Seminar notes: a nanobody against a phosphodiesterase from Pseudoalteromonas luteoviacea

Our target is RNA 2',3'-cyclic phosphodiesterase from Pseudoalteromonas luteoviolacea, and the site we care about poses a mixed chemical problem. Its helices and loops offer greasy surface, notably W110, F61 and L106, but set among it are the acids D51, E60 and E108 and the polar glutamines Q64, Q109 and Q111. A binder has to cover the greasy part without leaving the charged and polar groups unsatisfied.

Target sequence: MATRRLFFGIGLDEQATSTIQQWLSRSVAHHQPPTLARNWHITLAFLAQVDTPTTDALIEFAEQLKGAPFELQFSQSGYWAHNGIFYLPPAPSDALGSLAAPLRALSEQWQLYTNPYPYSPHITLFRNHKPTPQVRAPMTPFTLTVTKFHLYHSHSSQDGLHYTPIASFGLSA

The binder is a nanobody, a single antibody domain that makes most of its contacts through three loops, CDR1 to CDR3. Its residues are numbered straight along the chain.

Starting nanobody: DVQLQESGGGLVQAGGSLRLSCAASGSILGKLVAGWWRQAPGKEREFVARIIRGRSILLADSVKGRFTISIDSAENTLALQMNRLKPEDTAVYYCFAATPSEYWGQGTQVTVSS

Everything here is computed, not measured: the structures are modelled, and a structure prediction model's view of the interface, not an experiment, decides whether a mutant counts as better or worse. Each mutant is compared with the working design, the best one so far.

The first mutant carries I52->F, in CDR2. It is predicted to bind worse, so the working design stays as it is. In the working design, I52 lies against the target's T54 and W110. With phenylalanine there, the model can't place the interface with confidence, so there are no new contacts to read. One possible reason is that the larger aromatic ring doesn't fit where isoleucine did.

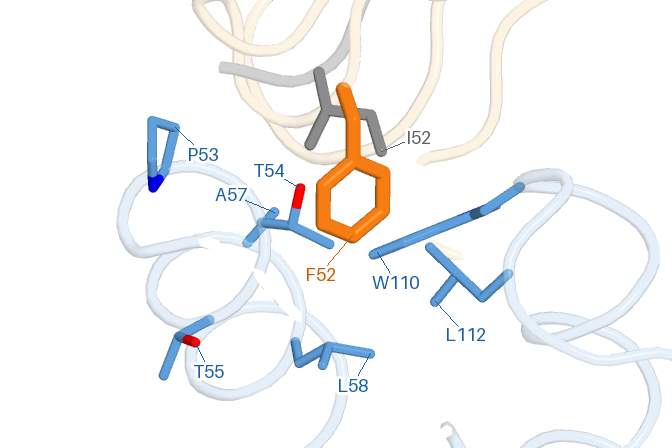
The I52->F substitution laid onto the earlier design's pose, with the old side chain gray, the new one orange, and target residues P53, T54, T55, A57, L58, W110 and L112 blue. Each close-up shows one of several predicted models, with close polar atoms joined by dashes; the text goes by what most predictions agree on, which may be fewer bonds.

The second mutant carries L58->Y, at the end of CDR2. The substitution is predicted to be about neutral, and it isn't carried forward. The binder's L58 rests on the target's Q111, and so does the tyrosine. The new hydroxyl finds no hydrogen-bonding partner in this model, which fits the lack of change.

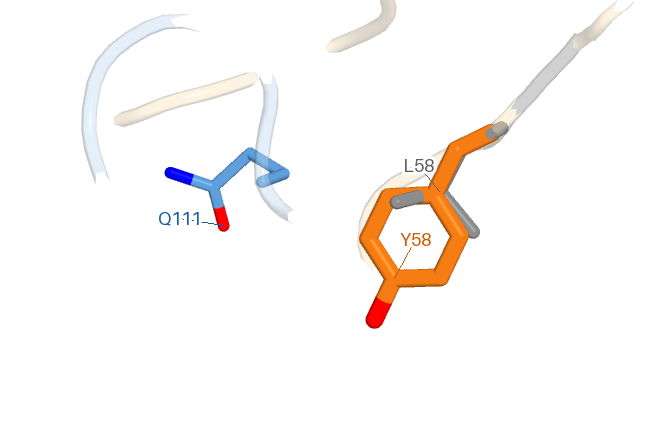
The L58->Y substitution beside target residue Q111.

Next comes E102->L, in CDR3. This one is expected to help, and leucine 102 joins the working design. The glutamate hydrogen-bonds to the target's Q109 and also packs against it; the leucine keeps only the packing. A lost hydrogen bond doesn't explain a gain by itself. Perhaps it helps to remove a negative charge from a binder facing a surface with several acids.

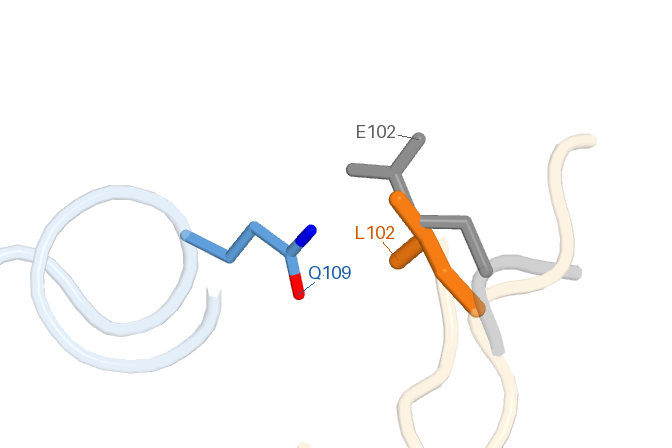
The E102->L substitution beside target residue Q109.

Now L58->Y returns, this time in a working design that has leucine at 102. Here it is predicted to improve binding by a large margin, and it is carried forward. Tyrosine 58 now hydrogen-bonds to the target's D51 and T54 and packs on D51, where the leucine touched only Q111. Elsewhere, L32 gains contact with F61 and W110, while S56 gives up its hydrogen bond to D51. A polar aromatic side chain plausibly suits this acidic, polar edge better than a purely greasy one. Why the tyrosine reaches these partners only in the second setting, the contacts don't say.

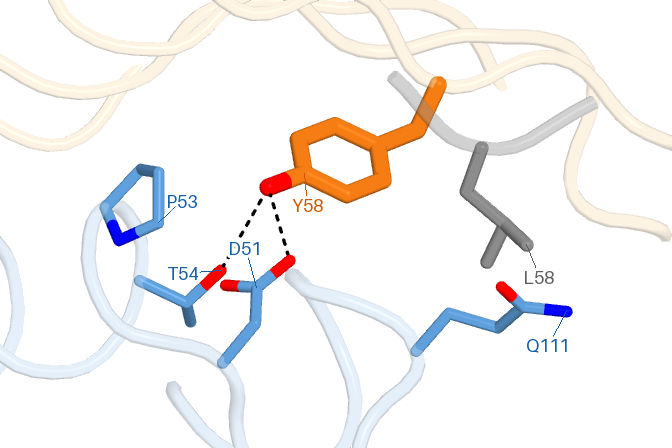
The L58->Y substitution in the later working design, with target residues D51, P53, T54 and Q111.

The fifth mutant combines V33->A in CDR1 with R53->K in CDR2. Together they are predicted to be beneficial, and both enter the working design. Alanine 33 still packs on the target's W110, with less bulk. Lysine 53 keeps the salt bridge to E60 but drops the arginine's contacts with D56. Meanwhile R50 gains a hydrogen bond to Q111, and I52 shifts from T54 to W110. The positive charge facing E60 is preserved, which probably matters, but the pair can't tell us which substitution brings the benefit.

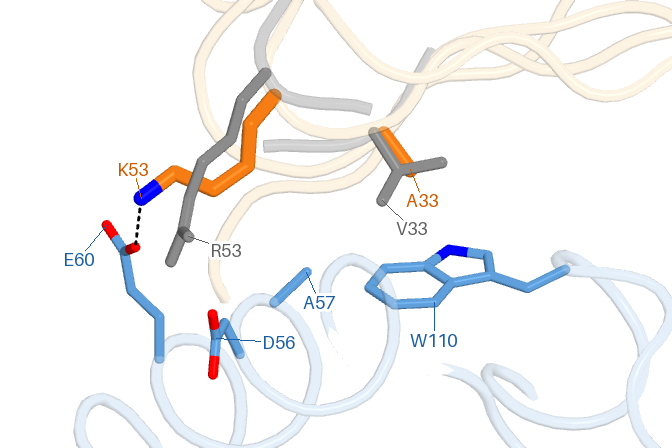
The R53->K and V33->A substitutions, with target residues D56, A57, E60 and W110.

Another pair follows: A33->P in CDR1 and Y103->F in CDR3. This mutant is predicted to bind far worse, and the working design is kept. Proline 33 touches A57 as well as W110, and position 103 keeps its hydrogen bond to Q109, which comes from the binder's backbone and so doesn't need the tyrosine's hydroxyl. The losses lie elsewhere: K53 no longer pairs with E60, and R50 loses Q111. Losing that salt bridge may account for part of the drop, though neither substitution can be blamed alone.

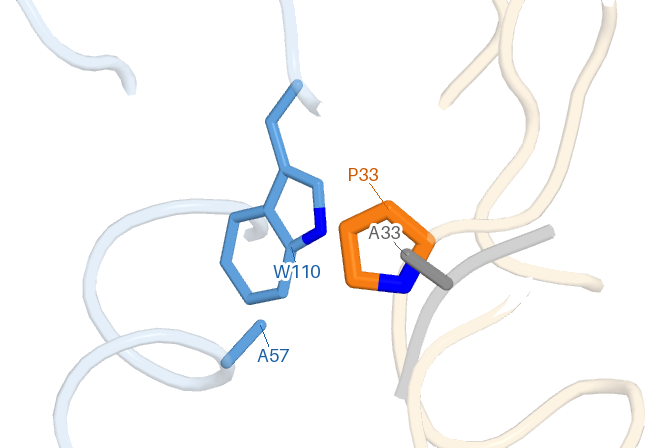
The A33->P substitution, with target residues A57 and W110.

The seventh mutant carries F96->Q, in CDR3. It is predicted to impair binding severely, and is set aside. F96 packs on the target's Q109 in the working design; with glutamine, no interface is modelled with confidence. Glutamine is polar and lacks the aromatic ring, so the likely loss is of greasy contact surface.

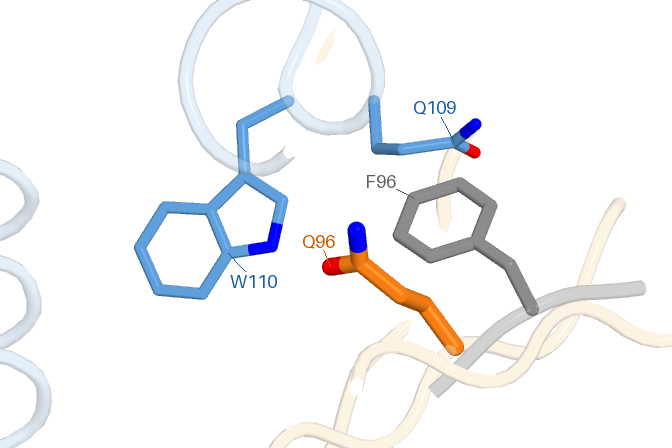
The F96->Q substitution, with target residues Q109 and W110.

Position 96 changes again in a mutant with F96->V and A98->L, both in CDR3. The pair is predicted to be strongly deleterious, so the working design stands. F96 packs on Q109 and A98 on W110, and neither replacement has a contact we can trust. Valine is greasy but much smaller than phenylalanine, while leucine is bulkier than alanine. Either change in size could do the harm, and the pair doesn't separate them.

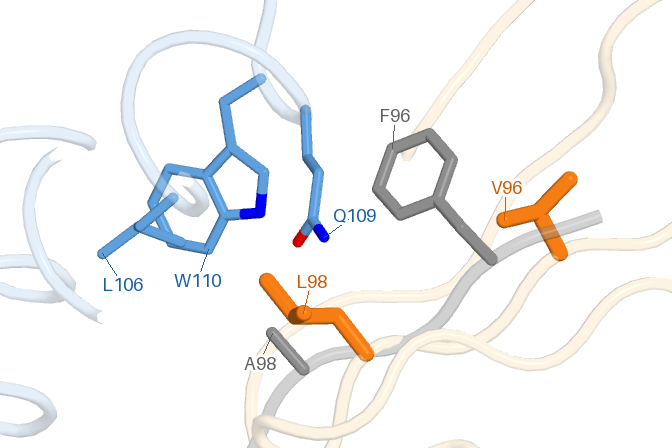
The A98->L and F96->V substitutions, with target residues L106, Q109 and W110.

The ninth mutant joins R50->Y in CDR2 with P100->N in CDR3. It is expected to hurt badly, and nothing is carried forward. R50 uses its side chain to hydrogen-bond to W110's backbone and to Q111, and it packs on W110 too. P100 rests on Q64. Both sets of contacts disappear from confident view. Tyrosine lacks arginine's positive charge, a plausible part of the cost, but the proline changed at the same time.

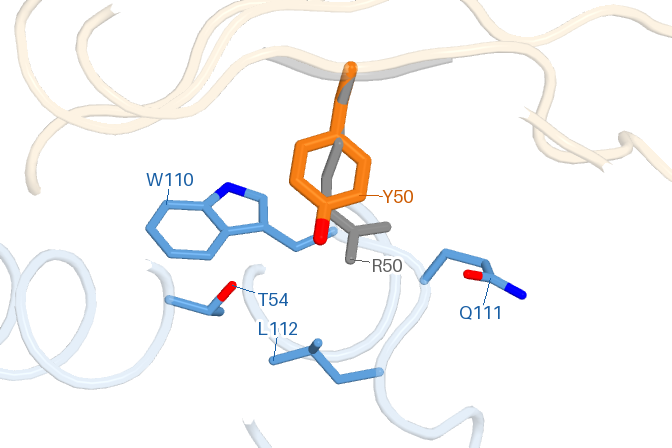
The R50->Y substitution laid onto the earlier design's pose, with target residues T54, W110, Q111 and L112.

R50 is replaced once more, by R50->N, alongside A98->G. This mutant is also predicted to bind far worse, and the working design is unchanged. Asparagine is shorter than arginine and uncharged, and glycine takes away the small methyl group that A98 sets against W110. The model gives no dependable contacts for either newcomer. Loss of the arginine is a reasonable suspect, though again it didn't change alone.

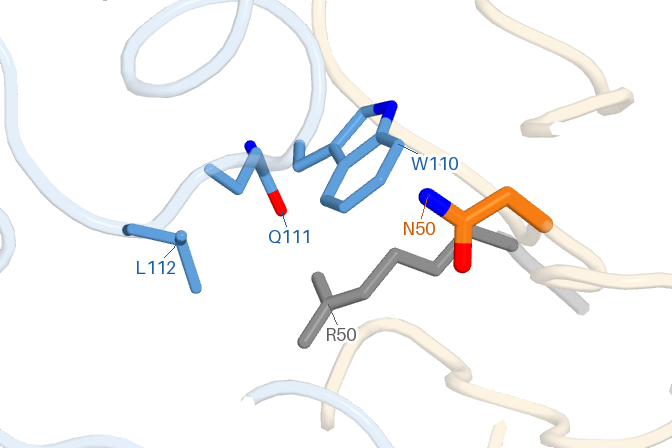
The R50->N substitution, with target residues W110, Q111 and L112.

The next mutant carries Y103->N, in CDR3. It is predicted to be deleterious, and the working design keeps its tyrosine. The backbone hydrogen bond from position 103 to the target's Q109 is gone, leaving only marginal contact. L32 also loses W110, R50 loses Q111, and Y58 loses D51. Swapping a large aromatic residue for a small polar one seems to unsettle more than its own spot.

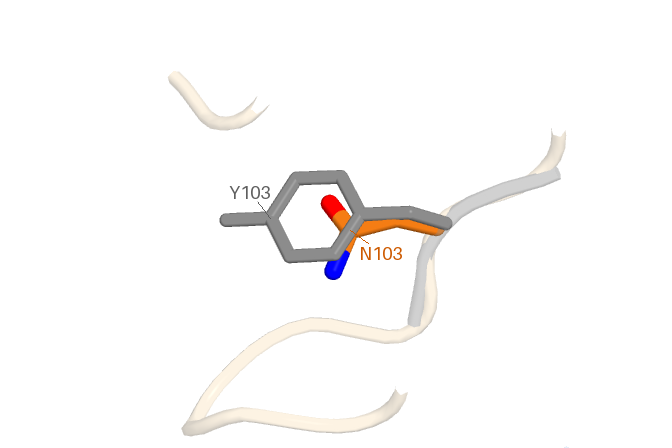
The Y103->N substitution, with no target residue close enough to be drawn.

Then I52->L, back in CDR2. It is predicted to bind worse, and isoleucine stays. In the current working design I52 packs on W110; the leucine packs on T54 instead. R50's hydrogen bond to Q111 and S56's contact with P53 are lost as well. Leucine is just as greasy and about the same size, so the difference probably lies in its shape.

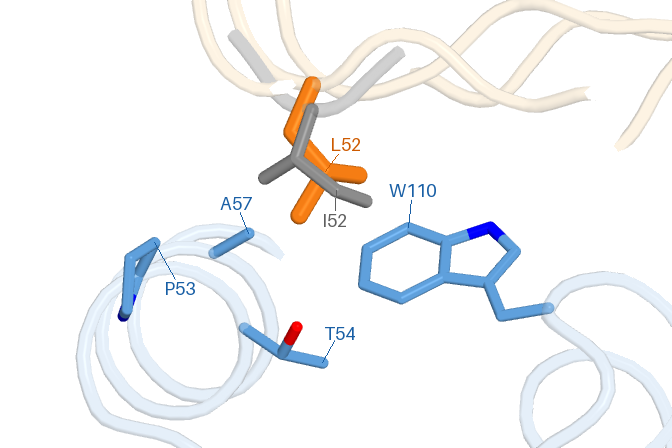
The I52->L substitution, with target residues P53, T54, A57 and W110.

The thirteenth mutant carries L32->Y, in CDR1. The substitution is predicted to impair binding greatly, and it is dropped. L32 sits among A57, E60, F61 and W110, a largely greasy neighborhood, and the tyrosine version yields no confident interface. The added bulk and the polar hydroxyl are both plausible causes.

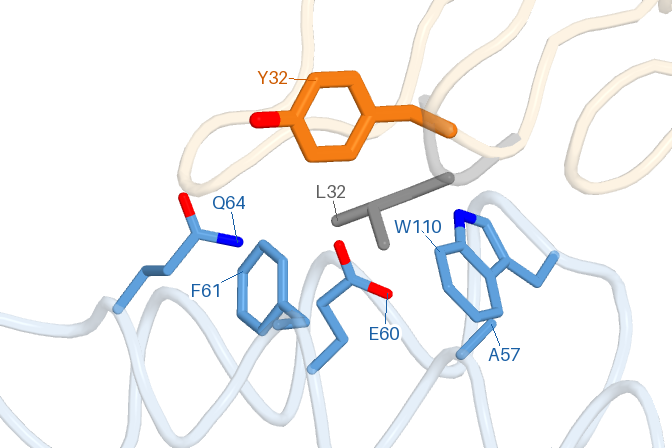
The L32->Y substitution laid onto the earlier design's pose, with target residues A57, E60, F61, Q64 and W110.

Y58->L undoes an earlier gain to see the position in the present setting. It is predicted to bind worse, so tyrosine remains. The leucine goes back to packing on Q111, and the hydrogen bonds to D51 and T54 vanish, as does R50's to Q111. A greasy side chain can't replace those polar contacts, which likely explains the loss.

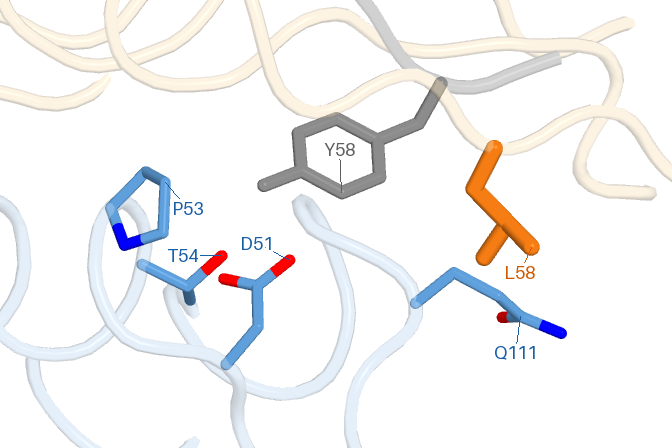
The Y58->L substitution, with target residues D51, P53, T54 and Q111.

The last mutant carries Y58->R. It is predicted to be far worse, and the working design stands. One might expect a positive charge to suit D51, but the modelled arginine instead hydrogen-bonds to Q111's backbone. S56 picks up D51, while R50 loses its contacts with W110's side and with Q111. Charge alone, it seems, doesn't replace what the tyrosine offers here.

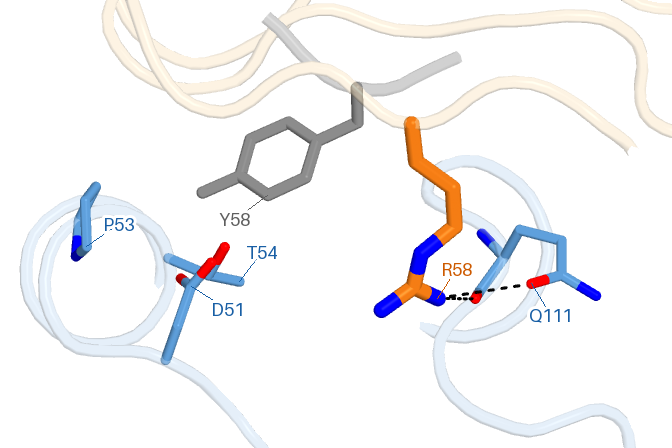
The Y58->R substitution, with target residues D51, P53, T54 and Q111.

So the overall best is the working design from the fifth mutant, carrying V33->A, R53->K, L58->Y and E102->L. It is predicted to bind far better than the starting nanobody.

Final nanobody: DVQLQESGGGLVQAGGSLRLSCAASGSILGKLAAGWWRQAPGKEREFVARIIKGRSIYLADSVKGRFTISIDSAENTLALQMNRLKPEDTAVYYCFAATPSLYWGQGTQVTVSS

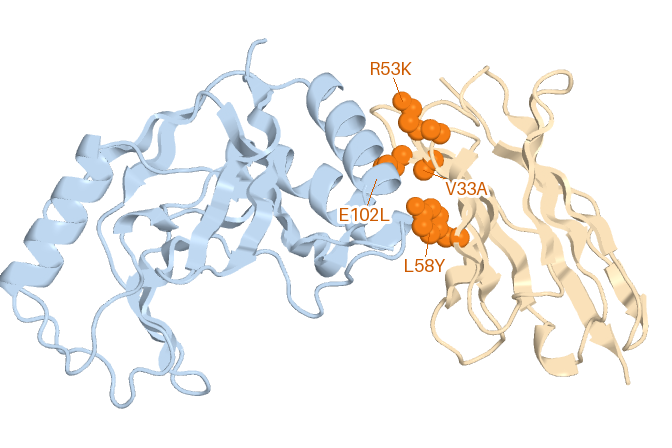
The whole final complex, with the target pale blue, the binder pale orange, and the side chains that differ from the start shown as orange spheres.

What does this target want from a binder? The predictions favor a greasy center around W110 and F61, ringed by well-placed polar and charged contacts. At 32, leucine is favored over tyrosine. At 52, isoleucine is favored over both phenylalanine and leucine, so shape seems to count as well as greasiness. At 96, keep the phenylalanine: glutamine alone is costly, and valine fares badly in a pair. At 102, leucine is favored over glutamate, and in the final model it packs on F61, A105, L106 and Q109.

Around that center, tyrosine at 58 is favored for reaching D51 and T54, though its benefit depended on the rest of the binder. A positive charge at 53 can pair with E60, and lysine serves. Arginine at 50 looks worth keeping for W110's backbone and Q111, and small alanines at 33 and 98 look suitable against W110, but the evidence at these three positions comes only from paired substitutions. At 103, avoid asparagine; phenylalanine remains unresolved, because it was tried only beside a proline at 33.